Antibody Fv design against a bacterial zinc-finger protein

The target was a bacterial transcription factor zinc-finger domain-containing protein.

Target sequence (residues named without a prefix): MAPQRYQCPVCGYPDLPEPPYTAESGASYDICPSCGFEFGYDDEARGVTFEEWRAKWVAGGMKWSSRGLSAPPGWDPAAQLRTLGVQ

Starting Fv (heavy chain H: and light chain L:, each numbered sequentially): VH: QVQLVQSGAEVKKPGASVKVSCKASGYTFTDPYIHWVRQAPGQGLEWMGYIFPELGYPKYAQNFQDRVTMTRDTSISTAYMELSRLRSDDTAVYYCARYFGDLDSDEPKDYWGQGTTVTVSS VL: DIVMSQSPSSLSASVGDRVTITCKSSQSLYFPNHGVNALAWYQQKPGKSPKLLIYWATSLQSGVPDRFSGSGSGTDFTLTISSLQPEDFATYYCQQRIENHTFGQGTKLEIK

In silico complex, binder last:
Amino acid sequence: MAPQRYQCPVCGYPDLPEPPYTAESGASYDICPSCGFEFGYDDEARGVTFEEWRAKWVAGGMKWSSRGLSAPPGWDPAAQLRTLGVQ
Amino acid sequence: QVQLVQSGAEVKKPGASVKVSCKASGYTFTDPYIHWVRQAPGQGLEWMGYIFPELGYPKYAQNFQDRVTMTRDTSISTAYMELSRLRSDDTAVYYCARYFGDLDSDEPKDYWGQGTTVTVSS
Amino acid sequence: DIVMSQSPSSLSASVGDRVTITCKSSQSLYFPNHGVNALAWYQQKPGKSPKLLIYWATSLQSGVPDRFSGSGSGTDFTLTISSLQPEDFATYYCQQRIENHTFGQGTKLEIK
Repeated sequence: MAPQRYQCPVCGYPDLPEPPYTAESGASYDICPSCGFEFGYDDEARGVTFEEWRAKWVAGGMKWSSRGLSAPPGWDPAAQLRTLGVQ
Repeated sequence: QVQLVQSGAEVKKPGASVKVSCKASGYTFTDPYIHWVRQAPGQGLEWMGYIFPELGYPKYAQNFQDRVTMTRDTSISTAYMELSRLRSDDTAVYYCARYFGDLDSDEPKDYWGQGTTVTVSS
Repeated sequence: DIVMSQSPSSLSASVGDRVTITCKSSQSLYFPNHGVNALAWYQQKPGKSPKLLIYWATSLQSGVPDRFSGSGSGTDFTLTISSLQPEDFATYYCQQRIENHTFGQGTKLEIK
């Protein structure tokens, strides 16, 4: 059985290891490797919305954010973003 | 430039509900974080909760969990706070506040509504 | 919810005095990935909405005079006004921003 993976609500990255938010424990404090959004920090502590972060990430060329994890082979950020249905 | 304009003062009887609105203007994004804070006469600031945009759900302070409902209508840039089963100690000024960070700096921008006085009396 | 405890509840001081106000949280406010603490200080004058003075525990909001400063880390924080001015008589609140944005009970600063 493959472990459950979760989608980033900001950029559509499909392989987060934990849900970004739960009712029980709140934010994960994980960082999306694709867009760099940190759940709990950029939103609750800083007050940046998903829409604001997404717009900046798109305007900056949708670059892969993580330095420690390489982008998947064939990574297509535009296709990834379309899976959210926010465009 | 950013303004938060709240609905007018309310007088309510114990047991009733109140719904306060907070309309944001002068802002280009459609679904900001809006926090609700109240202040009873002569007392300190008490955080009540906020509504989380897009995929979020309301986060309420423990003391209000069973009586408060926060909603928003993004088409008119308006947030709402409803408090039910009012008691006299719910008499307070109720504020909405928008807190957001600058993407290019760590300096936040805080905007507060003018406050809505809710008086609960027999 | 994270409990924020301020001390003192009130104090009287004269123009020119140095004032310190302390704030303790029931949990650490530290974000290790960023090296900052999610603590803010607010000033509130009667009949007015609160005004942000200090964010991330130590950073001065633009337009706030440099006689205001914040210090501390983890659970223990201090607001300092180095030379009190007439416009500084107000109530001061700390606020944590790590989860559920709770406030301290406030410190009323009065003219002696």

All structures and binding effects here were predicted by a model, and none was measured.

Trial 1 made H:D31N + H:Y99N + L:F31M. H:Asp31 had grazed Thr49, H:Tyr99 had rested on Arg46, and L:Phe31 had lain against Tyr29, Tyr41 and Ala45. With the starting design as parent, the substitutions lowered predicted affinity and were dropped. H:Asn31 settled onto Thr49, but H:Asn99 left Arg46, L:Met31 kept only Tyr41, and H:Tyr33 shifted off Gly47 and Val48. Losing two aromatic contact surfaces probably outweighed the gain.

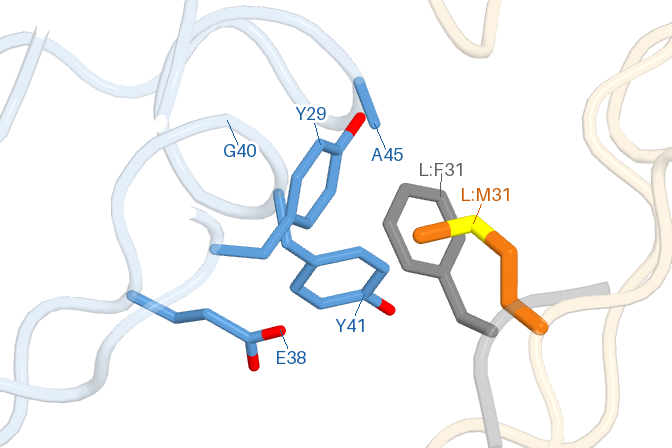
L:F31M near Tyr29, Tyr41 and Ala45, with the old side chain gray, the new one orange and target residues blue. Dashes in these pictures mark polar contacts in a single prediction; some don't hold up in repeat predictions, and the text doesn't count them.

Trial 2 made H:G56D + H:G101T + L:N33K. H:Gly56 had made no lasting contact, H:Gly101 had shared a backbone hydrogen bond with Arg46, and L:Asn33 had hydrogen-bonded to Glu38. The variant was expected to bind more tightly than the parent, and replaced it. H:Thr101 kept the backbone bond and added packing against Arg46, although H:Asp102 lost its bond there. H:Asp56 stayed clear of the target and L:Lys33 only brushed it, so the added packing was a plausible but unisolated cause.

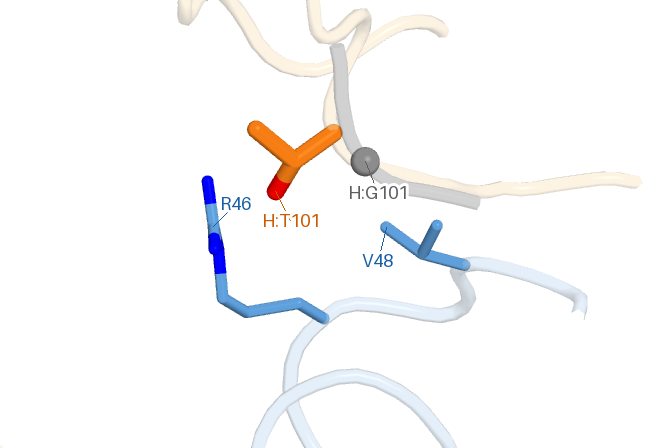
H:G101T beside target Arg46 and Val48.

Trial 3 made H:P32S + H:R98Y + L:F31V. H:Pro32 had grazed Thr49, H:Arg98 had bonded to the Gly47 backbone and formed a salt bridge with Glu52, and L:Phe31 had covered Tyr29, Tyr41 and Ala45. By the model's reckoning, this was a far weaker binder than the parent, which was kept. H:Ser32 still grazed Thr49, H:Tyr98 held nothing and L:Val31 reached only Tyr41. The lost charge pair and the smaller packing surface could both have contributed.

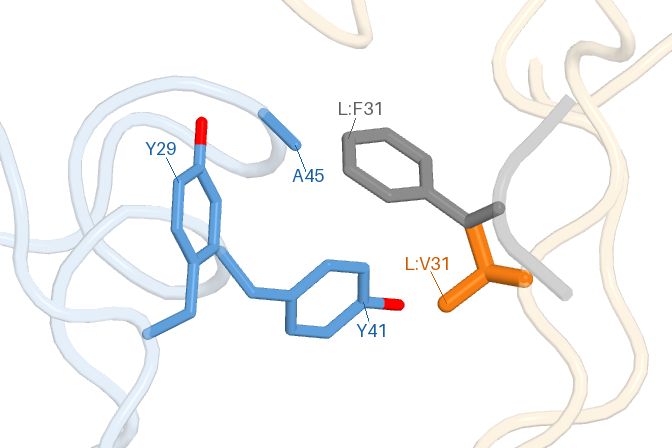
L:F31V beside target Tyr29, Tyr41 and Ala45.

Trial 4 made H:Y27K + H:Y33R + H:T101Q. H:Tyr27 had hydrogen-bonded to Glu52, H:Tyr33 had covered Asp43 and Gly47 through Thr49 while bonding to the Val48 backbone, and H:Thr101 had held Arg46. Introduced together, the substitutions compromised predicted affinity and were dropped. H:Arg33 paired with Asp43 but left the Gly47 loop, H:Lys27 disengaged, and H:Gln101 kept only the backbone bond. H:Asp106 also lost its salt bridge to Arg46. The new charge pair apparently could not cover these losses.

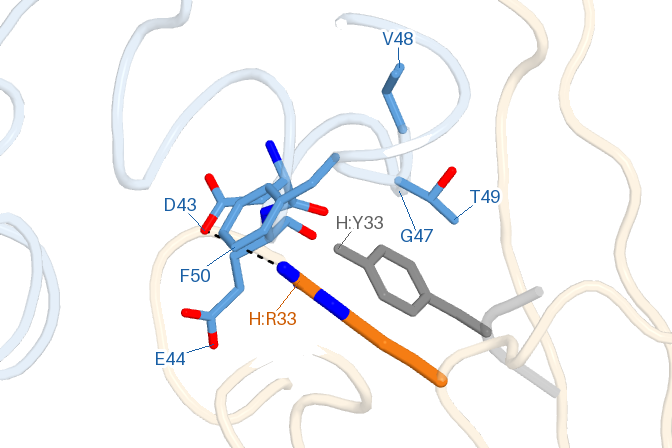
H:Y33R beside target Asp43, Gly47, Val48 and Thr49.

Trial 5 made H:Y33M + L:K33R. H:Tyr33 had spanned Asp43 and the Gly47 loop, while L:Lys33 had only skimmed Tyr29, Ile31 and Glu38. Relative to the parent, the pair raised predicted affinity, and the variant became the new parent. H:Met33 lay against Gly47 and Thr49, and H:Tyr50 gained a hydrogen bond to Glu44. L:Arg33 bonded to the Tyr29 backbone, leaned on Ile31 and formed a salt bridge with Glu38. Arginine's reach, methionine's flexible fit, or both may have helped.

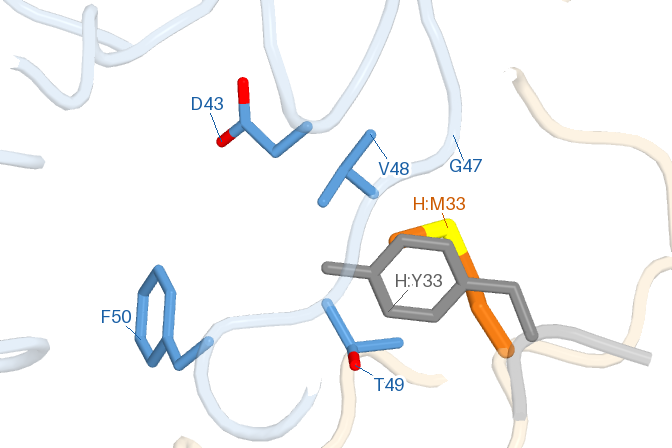
H:Y33M beside target Asp43, Gly47, Val48 and Thr49.

Trial 6 made H:Y27R + L:R97K + L:E99S. H:Tyr27 had bonded to Glu52, L:Arg97 had brushed Glu44 and Ala45, and L:Glu99 had brushed Glu44. The variant was expected to bind about as tightly as the parent, which stayed. H:Arg27 made no lasting contact, and both light-chain positions remained peripheral. The H:Tyr27 hydrogen bond therefore seemed dispensable.

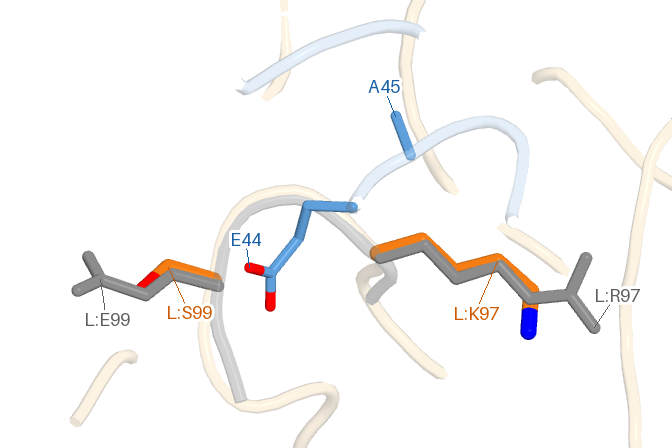
L:R97K + L:E99S beside target Glu44 and Ala45.

Trial 7 made H:E54Y + L:F31E + L:W56Q. H:Glu54 had touched Phe50 and paired with Arg54. L:Phe31 and L:Trp56 had shared Tyr41 and Ala45, also reaching Tyr29 and Arg46 respectively. The model rated the variant a much weaker binder than the parent, and it was discarded. H:Tyr54 engaged Thr49 and Phe50 without the salt bridge, L:Glu31 sat near Glu38, and L:Gln56 scarcely reached Tyr41. Charge repulsion and lost aromatic packing were likely contributors.

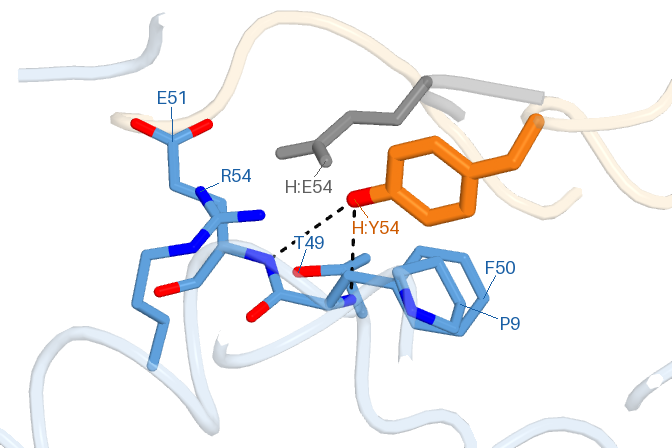
H:E54Y beside target Thr49, Phe50 and Arg54.

Trial 8 made H:Y50V + H:D104S. H:Tyr50 had packed against and hydrogen-bonded to Glu44, and H:Asp104 had formed a salt bridge with Lys56. With both substitutions in place, computed affinity was roughly conserved, and the parent stayed. Neither new side chain held the target, while H:Phe52 shifted onto Glu44. Either the lost contacts were worth little or repacking compensated.

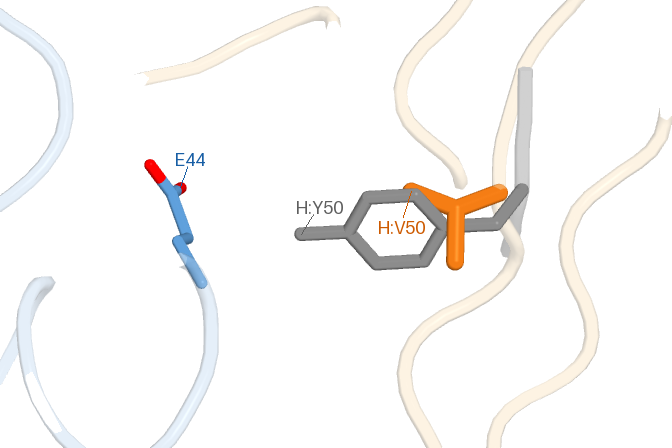
H:Y50V beside target Glu44.

Trial 9 made H:T30V + H:F52R + H:F100Y. H:Thr30 had hydrogen-bonded to Glu51, H:Phe52 had rested on Asp43 and Phe50, and H:Phe100 on Gly47. The substitutions kept predicted affinity near the parent's baseline and were not adopted. H:Val30 disengaged, H:Arg52 formed a salt bridge with Asp43, and H:Tyr100 stayed on Gly47. The new charge pair may have offset the losses, which included the bridge from H:Glu54 to Arg54.

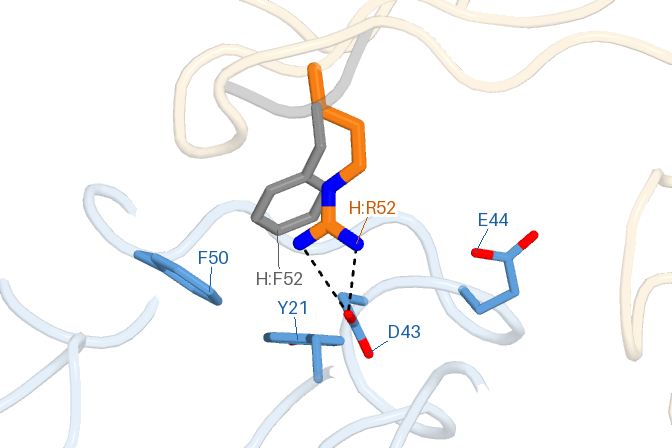
H:F52R beside target Tyr21, Asp43, Glu44 and Phe50.

Trial 10 made H:D104S + L:H34L. H:Asp104 had paired with Lys56, and L:His34 had hydrogen-bonded to Glu38 while lying against it and Tyr41. The variant was expected to bind far more weakly than the parent and was dropped. H:Ser104 disengaged, L:Leu34 kept only Tyr41, and L:Phe31 slipped off Tyr29. Since H:D104S had been tolerated in trial 8, suspicion fell on leucine, whose side chain cannot hydrogen-bond to Glu38.

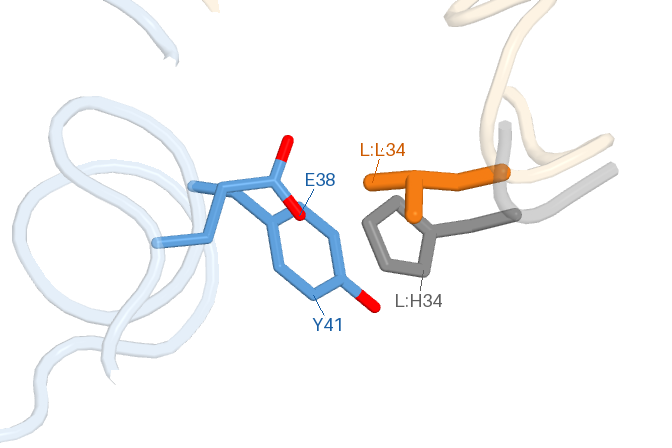
L:H34L beside target Glu38 and Tyr41.

Trial 11 made H:F100Y + L:R33L. H:Phe100 had covered Gly47, and L:Arg33 had engaged Tyr29, Ile31 and Glu38. By the model's reckoning, the variant was about as good a binder as the parent, which was retained. H:Tyr100 kept Gly47, but L:Leu33 merely grazed Glu38. The contacts did not explain why this cost so little, and the result cautioned against crediting trial 5 to arginine alone.

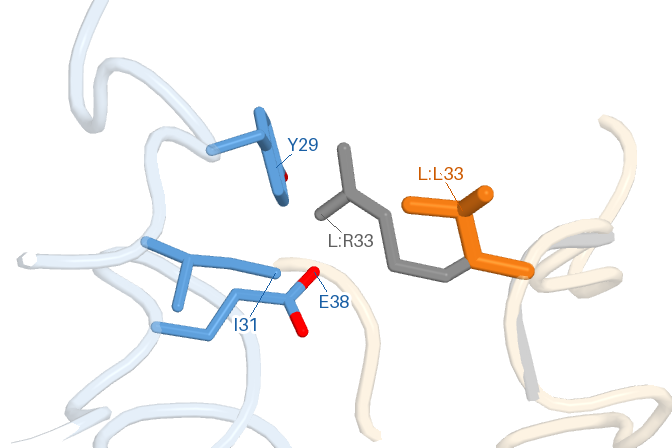
L:R33L beside target Tyr29, Ile31 and Glu38.

Trial 12 made H:F29R + H:Y50K + L:R33Y. H:Phe29 had lain along a target helix at Glu51, Glu52 and Ala55, H:Tyr50 had held Glu44, and L:Arg33 had held Tyr29, Ile31 and Glu38. Together the substitutions severely compromised predicted affinity and were rejected. H:Arg29 hardly reached Glu51, H:Lys50 paired with Glu44, and L:Tyr33 kept only Ile31. H:Thr30 also lost its bonds to Glu51. The other two positions had tolerated different replacements, so losing the H:Phe29 ring was a plausible main cause.

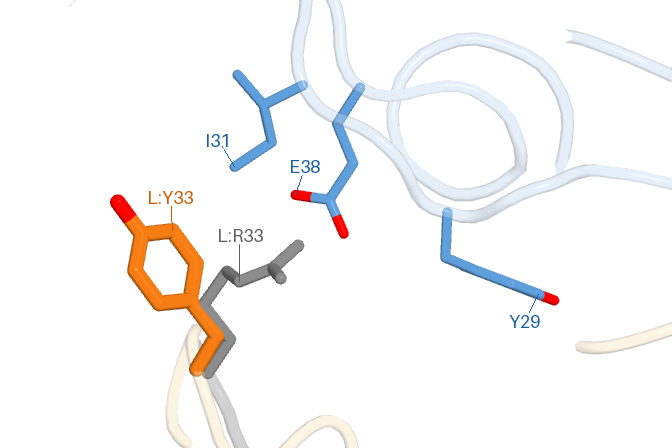
L:R33Y beside target Tyr29, Ile31 and Glu38.

Trial 13 made H:F100Y + L:H101F. H:Phe100 had rested on Gly47, and L:His101 had hydrogen-bonded to both the backbone and side chain of Glu44. Against the parent, the pair lowered predicted affinity and was dropped. H:Tyr100 only skimmed Arg46 and Gly47, and L:Phe101 touched Glu44 without bonding. H:F100Y had been tolerated twice, which pointed to the loss of histidine's polar ring nitrogens.

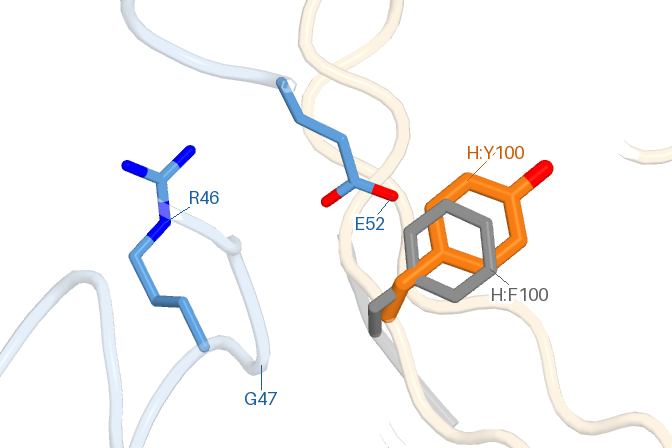
H:F100Y beside target Arg46, Gly47 and Glu52.

Trial 14 made H:Y27R + L:R97I. H:Tyr27 had bonded to Glu52, and L:Arg97 had lightly touched Glu44 and Ala45. The variant was expected to bind more weakly than the parent, which stayed. H:Arg27 disengaged, L:Ile97 remained peripheral, and H:Phe100 left Gly47. Direct contacts explained little. Trial 6 had tolerated H:Y27R alongside L:Lys97, so a positive charge near Glu44 may have mattered.

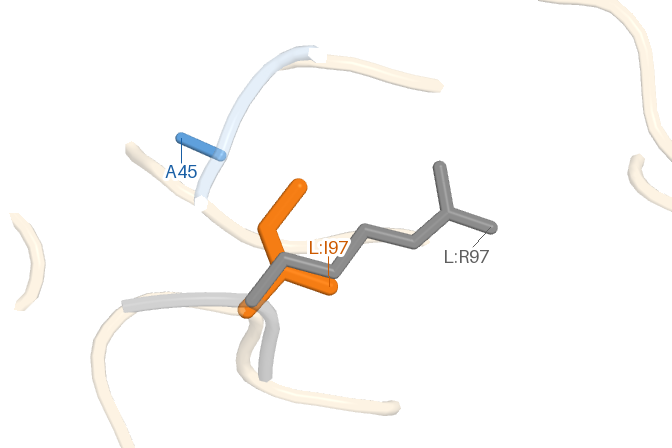
L:R97I beside target Ala45.

Trial 15 made H:F52K + H:E54N + L:R33K. H:Phe52 had covered Asp43 and Phe50, H:Glu54 had touched Phe50 and paired with Arg54, and L:Arg33 had engaged Tyr29, Ile31 and Glu38. The model judged this a far weaker binder than the parent, and it was discarded. H:Lys52 bridged to Asp43 and Glu44, but H:Lys59 lost Glu44, H:Asn54 lost Arg54, H:Leu55 left Phe50, and L:Lys33 kept only Ile31. Several similar losses had been tolerated before, so their accumulation may have been the problem.

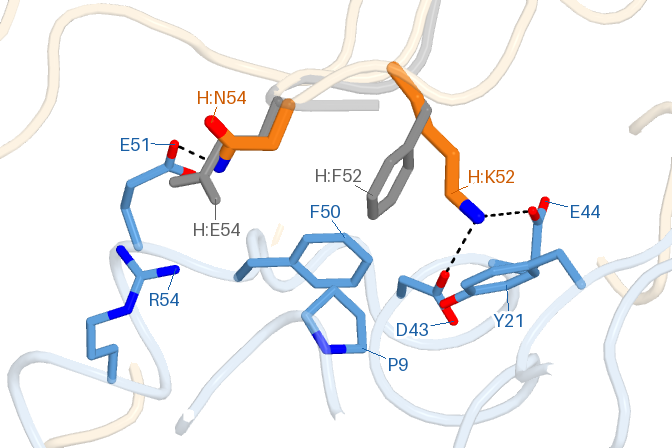
H:F52K + H:E54N beside target Asp43, Glu44, Phe50 and Arg54.

Trial 16 made H:Y27F + H:L103A + L:R97E. H:Tyr27 had bonded to Glu52, H:Leu103 had nestled against Val48, Trp53 and Lys56, and L:Arg97 had brushed Glu44 and Ala45. Introduced into the parent, the substitutions compromised modelled affinity and were dropped. H:Phe27 disengaged, H:Ala103 lost Val48 but gained a backbone bond to Arg46, and L:Glu97 stayed near Glu44. Reduced hydrophobic packing and the charge reversal were both possible causes.

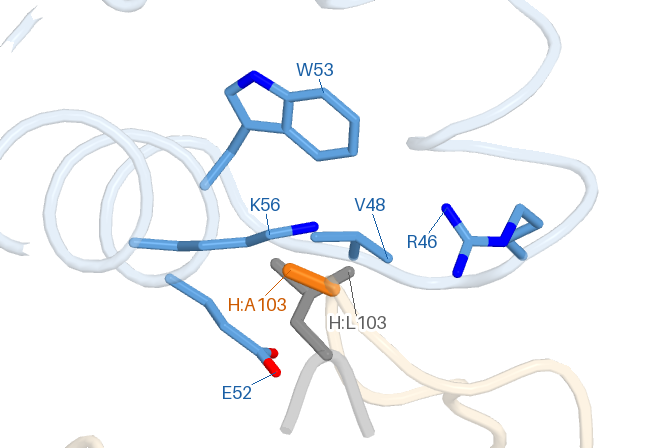
H:L103A beside target Val48, Trp53 and Lys56.

Trial 17 made H:Y57I + H:L103S + L:H101L. H:Tyr57 had grazed Ala23, H:Leu103 had covered Val48, Trp53 and Lys56, and L:His101 had bonded to Glu44. With the parent as baseline, predicted affinity fell sharply, and the variant was rejected. H:Ile57 held nothing, and L:Leu101 scarcely met Glu44. H:Ser103 bonded to Arg46 and Glu52 but left Val48 and Lys56. Its new hydrogen bonds apparently could not replace the lost packing and Glu44 bonds.

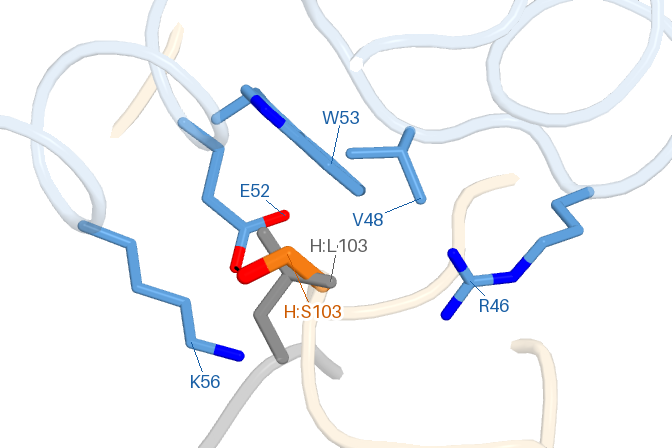
H:L103S beside target Arg46, Val48, Glu52 and Trp53.

Trial 18 made H:T101S + L:R33N + L:I98K. H:Thr101 had held Arg46, L:Arg33 had engaged Tyr29, Ile31 and Glu38, and L:Ile98 had skimmed Tyr29 and Glu44. The variant was expected to bind more weakly than the parent and was dropped. H:Ser101 preserved the Arg46 contacts, L:Asn33 and L:Lys98 made only glancing ones, and H:Tyr50 lost its bond to Glu44. Comparable losses had been tolerated in trials 8 and 11, so the cause remained unclear.

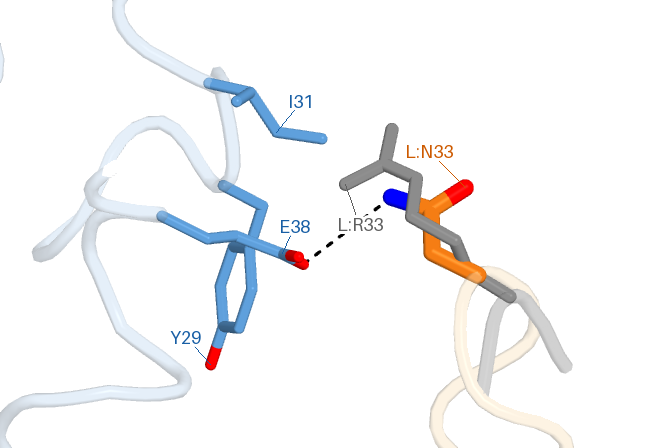
L:R33N beside target Tyr29, Ile31 and Glu38.

The best design was the trial 5 variant, carrying H:Y33M + H:G56D + H:G101T + L:N33R relative to the start. It was predicted to bind far better than the starting Fv, with a confidently modelled interface.

Final sequence: VH: QVQLVQSGAEVKKPGASVKVSCKASGYTFTDPMIHWVRQAPGQGLEWMGYIFPELDYPKYAQNFQDRVTMTRDTSISTAYMELSRLRSDDTAVYYCARYFTDLDSDEPKDYWGQGTTVTVSS VL: DIVMSQSPSSLSASVGDRVTITCKSSQSLYFPRHGVNALAWYQQKPGKSPKLLIYWATSLQSGVPDRFSGSGSGTDFTLTISSLQPEDFATYYCQQRIENHTFGQGTKLEIK

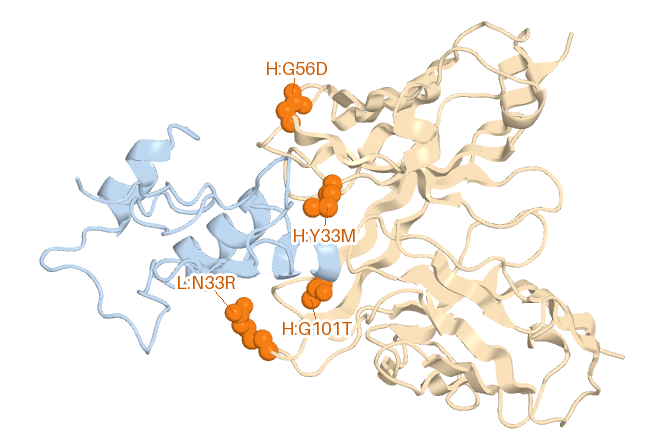
The whole final complex, with the target pale blue, the binder pale orange and side chains differing from the start as orange spheres.

The predictions favored a binder that combined ring packing with well-placed polar groups, although no substitution was tested alone. On the light chain, that meant aromatic L:Phe31 and L:Trp56 around Tyr41 and Ala45, hydrogen-bonding L:His34 and L:His101 facing Glu38 and Glu44, and probably a positive side chain at L:97. On the heavy chain, it meant H:Phe29 along the Glu51 helix, H:Arg98 paired with Glu52, and hydrophobic H:Leu103 against Val48 and Trp53. The gains came with H:Thr101 on Arg46, H:Met33 on the Gly47 loop and L:Arg33 at Glu38, though leucine was tolerated in place of that arginine. H:27, H:50 and H:104 also showed some latitude.

The predictions disfavored variants that shrank the main packing residues, replaced either histidine with a nonpolar side chain, or put a negative charge near Glu38 or Glu44. New salt bridges to the target's acidic residues brought no predicted gain when established packing was given up across the same variant, as in trials 4, 9, 12 and 15.